# Mutations in a nanobody designed against a DUF5659 domain-containing protein

Target sequence: MSRDRLHGDLICTEDGYKTCDLYLAAFFATAGCPIKSTTRDAKKVFFLFENNELIEKLKSDYFLRQAKVDALSYADNIKSLKSLCASIIGSRDSHR

Starting nanobody, numbered sequentially along the chain: EVQLVESGGGLVQAGGSLRLSCVASGISISRNASAWYRQPPGNERDWVATITIDGTYYADSVKGRFTVSRDNAKNTLYLQMNSLEPEDTATYYCWDSRAMIWGQGTLVTVSS

Modelled complex:
Amino acid sequence: MSRDRLHGDLICTEDGYKTCDLYLAAFFATAGCPIKSTTRDAKKVFFLFENNELIEKLKSDYFLRQAKVDALSYADNIKSLKSLCASIIGSRDSHR
Amino acid sequence: EVQLVESGGGLVQAGGSLRLSCVASGISISRNASAWYRQPPGNERDWVATITIDGTYYADSVKGRFTVSRDNAKNTLYLQMNSLEPEDTATYYCWDSRAMIWGQGTLVTVSS
């Protein structure tokens, strides 16, 4: 349990992998891992991903600096998840 | 409007083959990660195969039997399923990483 936190904000749980790292979550989504659910803990939004063979590979690729994604797709997904976080927290879109 | 529409499911005997299609509209899938998932009756959705700009990837349970591919001119994702087993019975869904949506699913039933 505590050892899973050695990868920053990625936490292995009984329900799968979750993270509040927006850029990691966007990478998983862009690389083919659907978001299973979102949860809120205070001002943080966590994205839950299914624990499977794909995400194990992608986790390794990301932290070994070997990940490859389409740049515009990644940028679009970052923007989408950022908007989703703002909606979940209940704040108006504060950036312009 | 962005849509993913799966087709090609049906009833097939064990050892048989099927080819599933997922036609995307409203978005190009040519450089996205696109994936097949399946949901067996009464179970959670499981990952099957993914195609990316980097290559193709398969769950261990389907390696050597299933092939994911796409035709960018037709904006279509394919899953060729060979040597089907009763355990492959499921609703198959496609998913696209840019749209971040699921299709409606297509049912594959493999009989003994």

All structures and binding effects described here come from computation rather than measurement.

## Trial 1: R31V/S97A

R31V/S97A is predicted to weaken binding greatly relative to the starting design. Binder Arg31, in CDR1, forms a salt bridge with target Asp70, while binder Ser97, in CDR3, hydrogen-bonds to target Thr30 and Asn77. The mutations remove the charge and the hydroxyl group, and the variant cannot be placed reliably on the target.

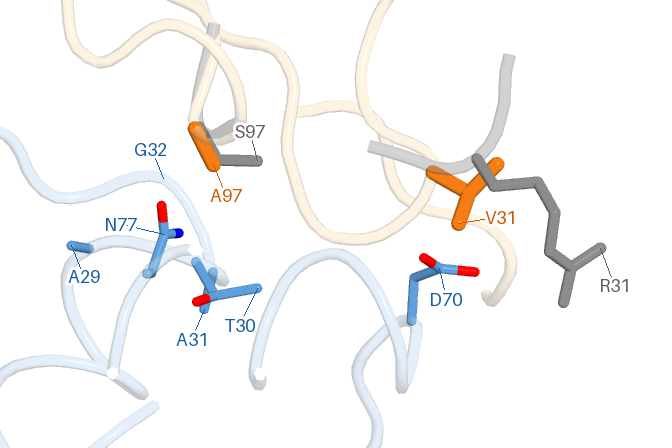
R31V/S97A overlaid on the earlier design's pose near target Thr30, Asp70 and Asn77, with old side chains gray, new ones orange and target residues blue. In every panel, a dashed line is a polar contact in that particular model; a bond that most other predictions lack is treated as absent in the text.

## Trial 2: N32K/M100V

Predicted binding is weaker with N32K/M100V. In the starting design, CDR1 Asn32 only grazes target Ser73, and CDR3 Met100 rests against target Asn77. The shorter valine may not reach that helix, but the variant's binding mode is too uncertain to tell.

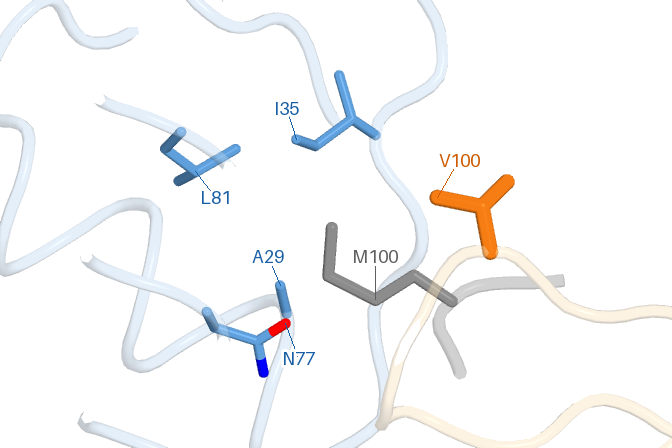
M100V with target Asn77 and Leu81.

## Trial 3: D54F/Y57T

D54F/Y57T, both in CDR2, is predicted to improve binding substantially. Binder Asp54 forms a salt bridge with target Lys68, whereas Phe54 lies against both Lys68 and Val69. An aromatic ring can cover valine and the hydrocarbon stem of lysine, which may be worth more than an exposed ion pair. Binder Thr57 gives up the tyrosine's contact with target Lys57 and only brushes target Leu54, and framework Trp47 loses contact with target Asn52. Phe54 is thus the likelier source of the gain, though it is not tested alone. This variant becomes the running best.

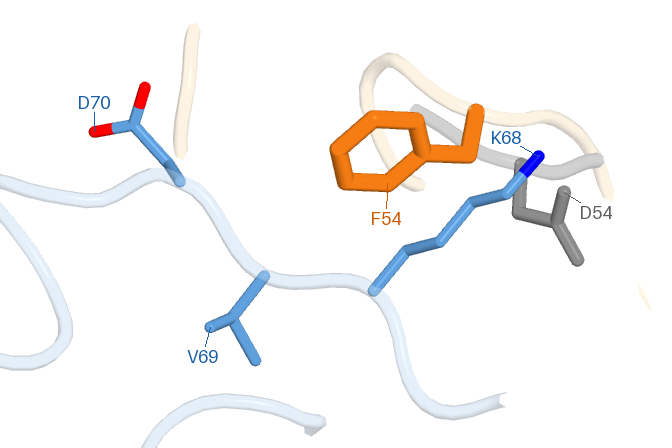
D54F with target Lys68, Val69 and Asp70.

## Trial 4: R31Y/N32W/S97Y

R31Y/N32W/S97Y is predicted to impair binding severely. Large aromatic groups replace polar side chains in CDR1 and CDR3, removing the charge that pairs with target Asp70 and the small hydroxyl group beside target Thr30. Crowding is plausible, although no dependable model of the complex emerges.

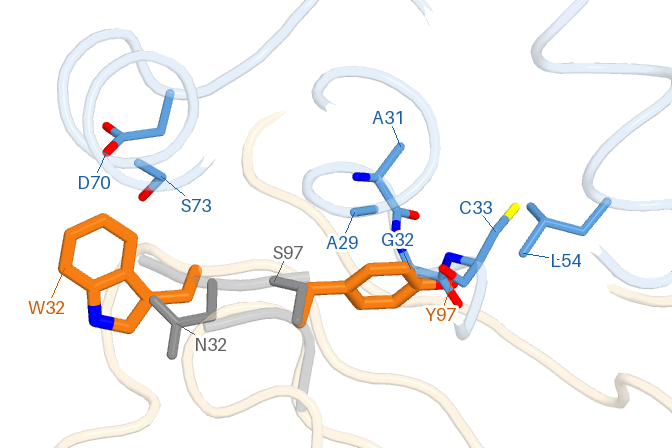
S97Y and N32W overlaid on the earlier design's pose near target Ala31, Gly32 and Ser73.

## Trial 5: S97N/M100R

With S97N/M100R in CDR3, predicted binding is much weaker. Binder Asn97 keeps the serine's hydrogen bond to the backbone of target Thr30. Arg100, however, only skims target Asn77 and Ser80, where methionine sits against Asn77, and a charged group may suit this uncharged patch poorly. Binder Trp47 regains target Asn52, but binder Arg31 packs less closely on target Asp70.

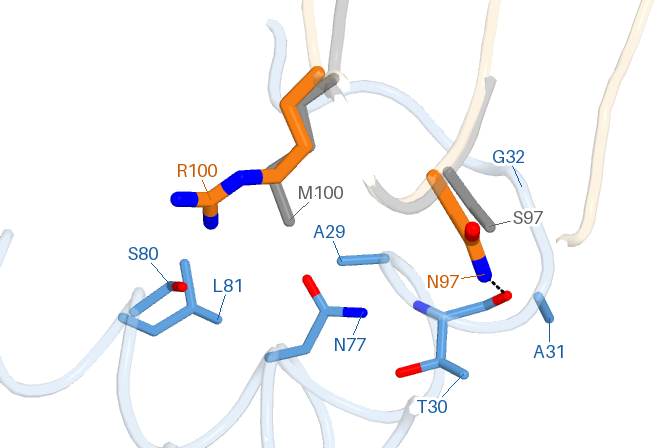
S97N/M100R with target Thr30, Asn77 and Ser80.

## Trial 6: A33T/I53D

A33T/I53D is predicted to weaken binding sharply. In CDR1, Thr33 keeps the alanine's contact with target Ala31 and adds a hydrogen bond to the target Thr30 backbone. In CDR2, Ile53 leans on target Asp70, but Asp53 makes no lasting contact. Repulsion between the two carboxylates may outweigh the new hydrogen bond.

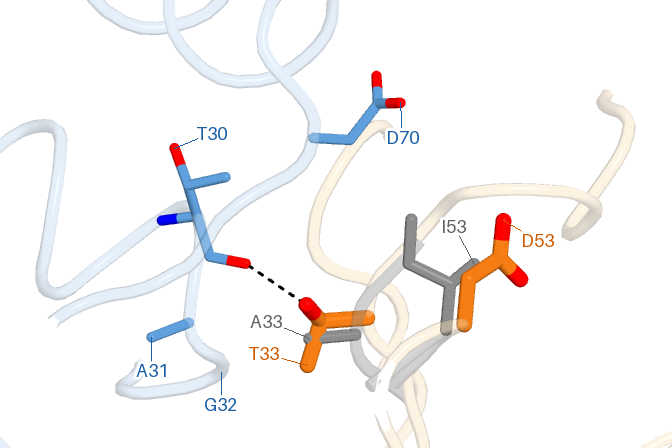
A33T/I53D with target Thr30, Ala31 and Asp70.

## Trial 7: A33L/R98T

Predicted binding is far weaker for A33L/R98T. Binder Ala33 fits against target Ala31, possibly leaving little room for leucine. Threonine cannot reproduce the salt bridge between CDR3 Arg98 and target Asp76. The variant has no well-defined placement, so both explanations remain tentative.

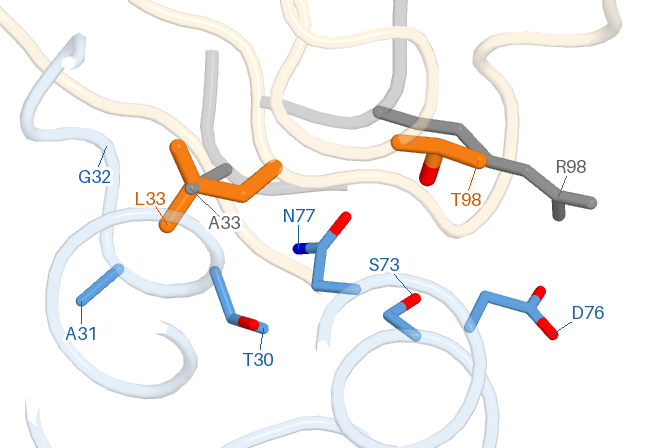
A33L/R98T with target Ala31 and Asp76.

## Trial 8: S34L/A59R

S34L/A59R is predicted to strengthen binding. In CDR2, Ala59 hardly reaches target Glu53, whereas the long, positively charged Arg59 forms a salt bridge with it. Position 34, in CDR1, has no consistent target contact as serine or leucine. The salt bridge is the visible explanation, although leucine could act indirectly. Both mutations join the running best.

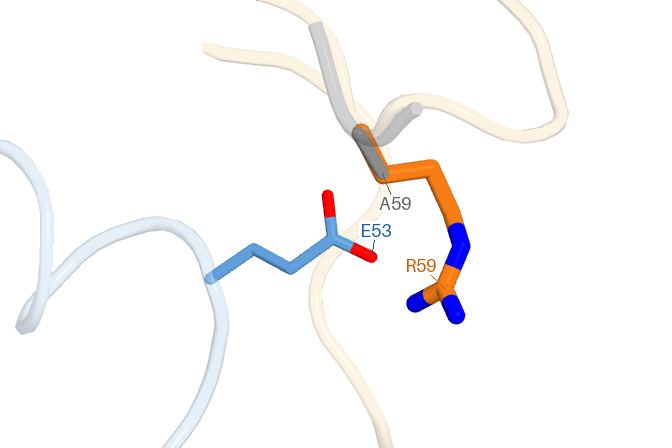
A59R with target Glu53.

## Trial 9: R31H/W95L/M100H

R31H/W95L/M100H is predicted to impair binding markedly. Binder His31 loses the arginine's salt bridge to target Asp70. In CDR3, Trp95 spans target Gly32 and Pro34, but the smaller Leu95 retains only Pro34. Binder His100 contacts target Ala29 and hydrogen-bonds to target Asn77, apparently too little to offset the lost charge and ring surface.

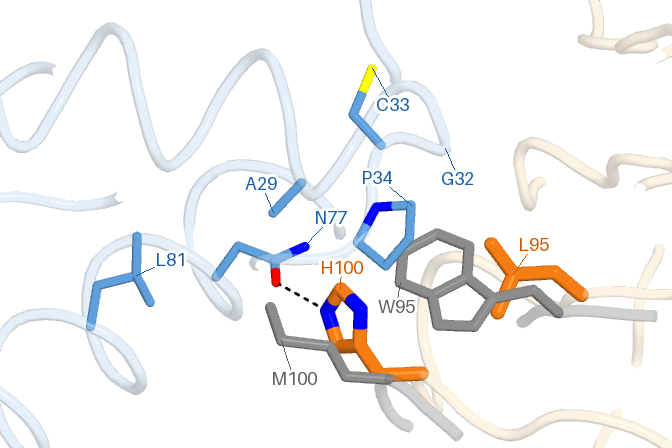
W95L and M100H with target Ala29, Gly32, Pro34 and Asn77.

## Trial 10: I53R/S97A

I53R/S97A is predicted to weaken binding. Binder Arg53 keeps the isoleucine's contact with target Asp70 and adds a salt bridge. Binder Ala97, however, loses the serine's hydrogen bonds to target Thr30 and Asn77. Packing also loosens between binder Arg31 and target Asp70, and between binder Met100 and target Asn77. A second arginine may simply compete for an aspartate that already has a partner.

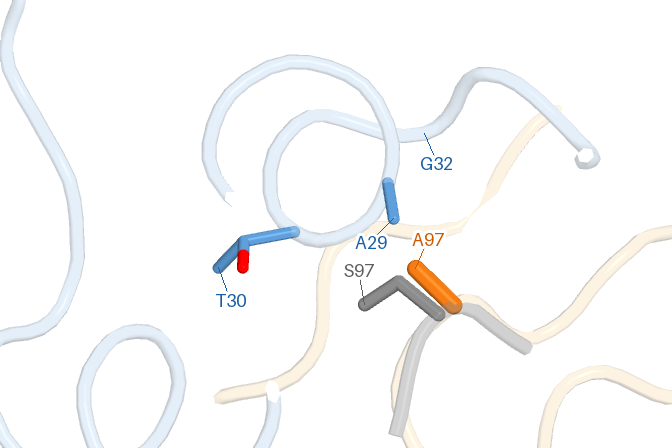
S97A with target Ala29, Thr30 and Gly32.

## Trial 11: T52N/I53L/R59A

Predicted binding is weaker with T52N/I53L/R59A, all in CDR2. Binder position 52 stays out of steady contact, and Leu53 meets target Asp70 as isoleucine does. The clearest loss is the salt bridge from binder Arg59 to target Glu53, which plausibly explains the decline despite a new contact between binder Met100 and target Leu81.

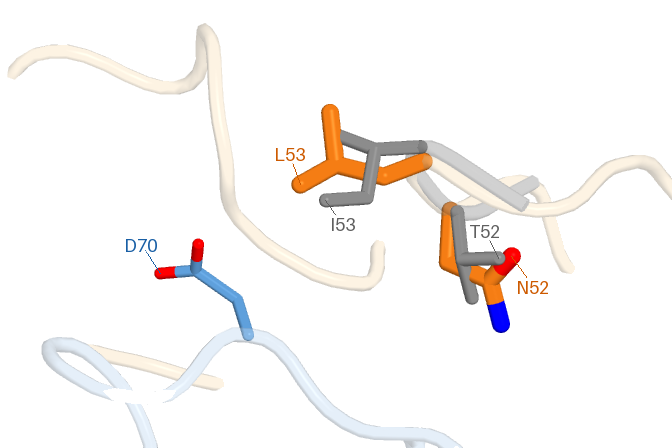
I53L and T52N with target Asp70.

## Trial 12: A33G/T52N

A33G/T52N is predicted to impair binding greatly. Without the alanine methyl group, binder Gly33 no longer rests on target Ala31, and glycine may also make CDR1 more flexible. Binder Asn52 again finds no stable partner. Added contacts from binder Asp60 to target Glu53 and from binder Met100 to target Leu81 do not compensate.

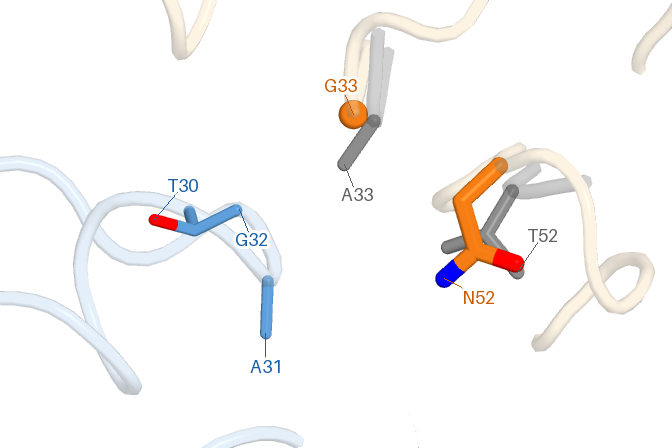
A33G/T52N with target Thr30, Ala31 and Gly32.

## Trial 13: R31P/F54Y/S97L

For R31P/F54Y/S97L, predicted binding is much weaker. Binder Pro31 cannot form the salt bridge to target Asp70, and binder Leu97 lacks the hydroxyl group that binds target Thr30. Binder Tyr54 adds a hydroxyl to the ring that covers target Lys68 and Val69. The resulting complex is too uncertain to separate these effects.

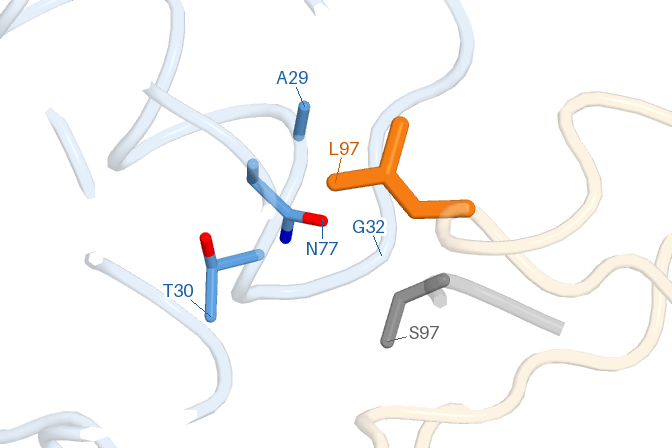
S97L with target Ala29, Thr30 and Asn77.

## Trial 14: T52N/I53P/T57Y

T52N/I53P/T57Y is predicted to improve binding. Binder Asn52, replacing a threonine with no steady contact, now hydrogen-bonds to the backbone of target Ala31. It does not do so in trials 11 and 12, so Pro53 may reshape CDR2 to position it, while itself giving up the isoleucine's contact with target Asp70. The restored binder Tyr57 covers target Leu54 as well as Lys57, where threonine reaches only the lysine.

Nearby, binder Trp47, Thr50 and Asp60 gain contacts with target Asn52, Leu54 and Glu53, respectively, and binder Glu44 no longer sits close to the like-charged target Glu50. Binder Arg59 loses its salt bridge, and binder Tyr37 its hydrogen bond to target Gly32. The gain belongs to the mutations as a set, and all are carried into the running best.

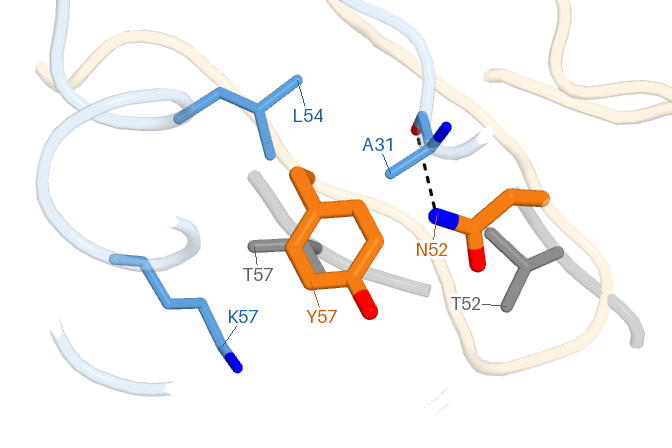
T57Y and T52N with target Ala31, Leu54 and Lys57.

## Trial 15: T50S/S97Y/R98K

T50S/S97Y/R98K is predicted to weaken binding considerably. In CDR2, serine lacks the methyl group with which Thr50 may meet target Leu54. In CDR3, tyrosine brings a large ring to the site where Ser97 lies against target Thr30, while Lys98 preserves the charge of an arginine now only marginally touching target Asp76 and Asn77. Crowding at position 97 is a reasonable suspicion, but the variant cannot be modelled reliably on the target.

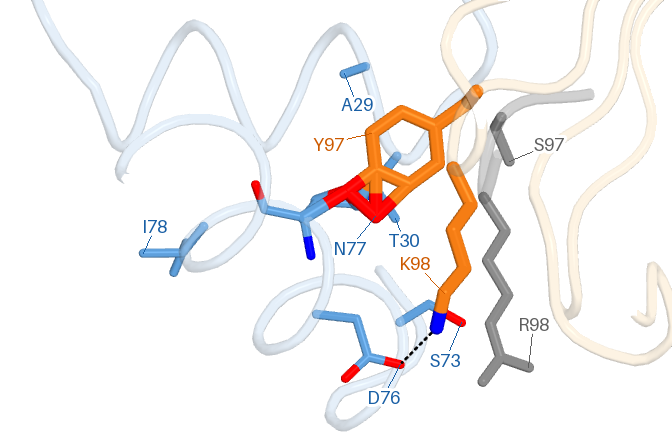
S97Y and R98K with target Thr30, Asp76 and Asn77.

## Trial 16: F54I/M100F

Predicted binding is far weaker with F54I/M100F. Binder Ile54 still contacts target Lys68 and Val69, and binder Phe100 adds target Ser80 to the methionine's partners, Asn77 and Leu81. Binder Arg31 gains a backbone hydrogen bond to target Ser73, and binder Pro53 reaches target Asp70. However, binder Arg31 and Ser97 lose their packing on target Asp70 and Thr30, respectively. The interface may shift, but these contacts do not readily explain so large a decline.

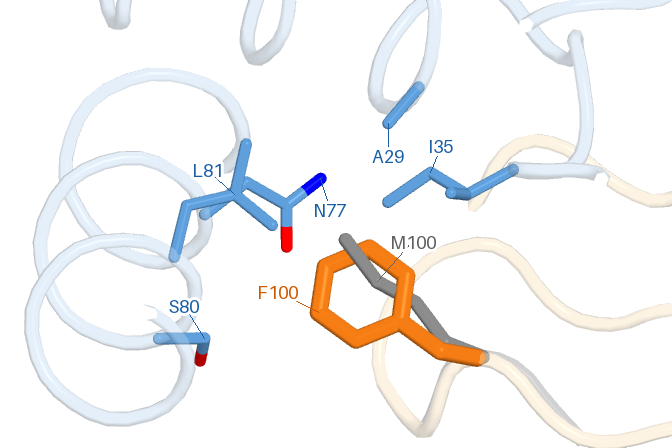
M100F with target Asn77, Ser80 and Leu81.

## Trial 17: F54I/Y57D

F54I/Y57D is predicted to impair binding severely. Binder Ile54 again keeps the phenylalanine's partners. Binder Asp57 forms a salt bridge with target Lys57 but leaves target Leu54, and binder Thr50 loses that leucine too. Binder Trp47 parts from target Asn52, and the hydrogen bond from binder Asn52 to target Ala31 disappears. Binder Arg31 and Tyr37 gain hydrogen bonds, but binder Glu44 again approaches target Glu50. An ion pair seems a poor substitute for the tyrosine ring, though F54I, shared with trial 16, may also contribute.

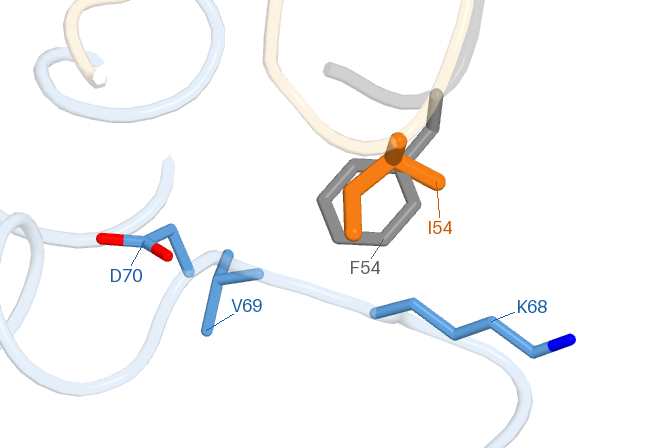
F54I with target Lys68, Val69 and Asp70.

## Overall best design

The best design comes from trial 14 and carries S34L/T52N/I53P/D54F/A59R, with Tyr57 restored. Its interface is modelled with confidence, and its predicted binding is much stronger than that of the starting nanobody.

Final sequence: EVQLVESGGGLVQAGGSLRLSCVASGISISRNALAWYRQPPGNERDWVATINPFGTYYRDSVKGRFTVSRDNAKNTLYLQMNSLEPEDTATYYCWDSRAMIWGQGTLVTVSS

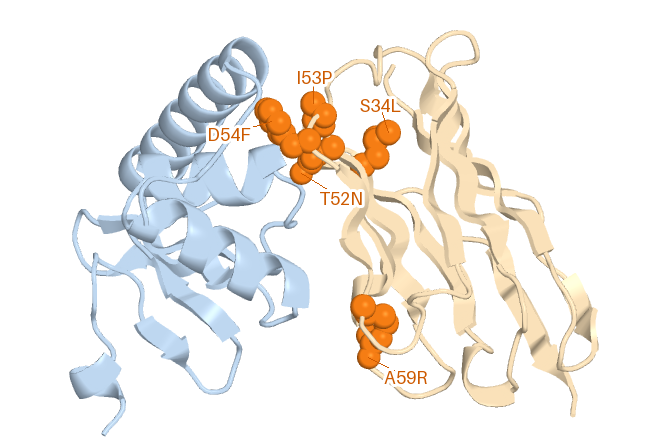
The final complex, with the target pale blue, the binder pale orange and side chains that differ from the start shown as orange spheres.

## What the predictions favor

Since every trial combines mutations, preferences at single positions are inferences. The predictions favor broad aromatic side chains on the target's exposed nonpolar surfaces: binder Phe54 on target Lys68 and Val69, binder Tyr57 on target Leu54 and Lys57, and binder Trp95 along target Ala29 and Gly32 to Pro34. In the binder framework, Tyr37 and Trp102 also cover target Pro34, and Trp47 lies along target Asn52 to Leu54.

Around target Thr30 and Ala31, the predictions favor compact side chains: binder Ala33, Ser97 and Asn52, with the asparagine hydrogen-bonding to the target backbone in the design that has Pro53. Flexible, nonpolar binder Met100 suits target Asn77 and Leu81. The lasting salt bridge runs from binder Arg31 to target Asp70, whereas that of binder Arg59 is absent from the final model.

The predictions argue against removing the charge of binder Arg31, enlarging or shrinking binder positions 33 and 97, placing an acid near target Asp70, or trading aromatic coverage for an ion pair. An added hydrogen bond or salt bridge does not by itself ensure stronger predicted binding.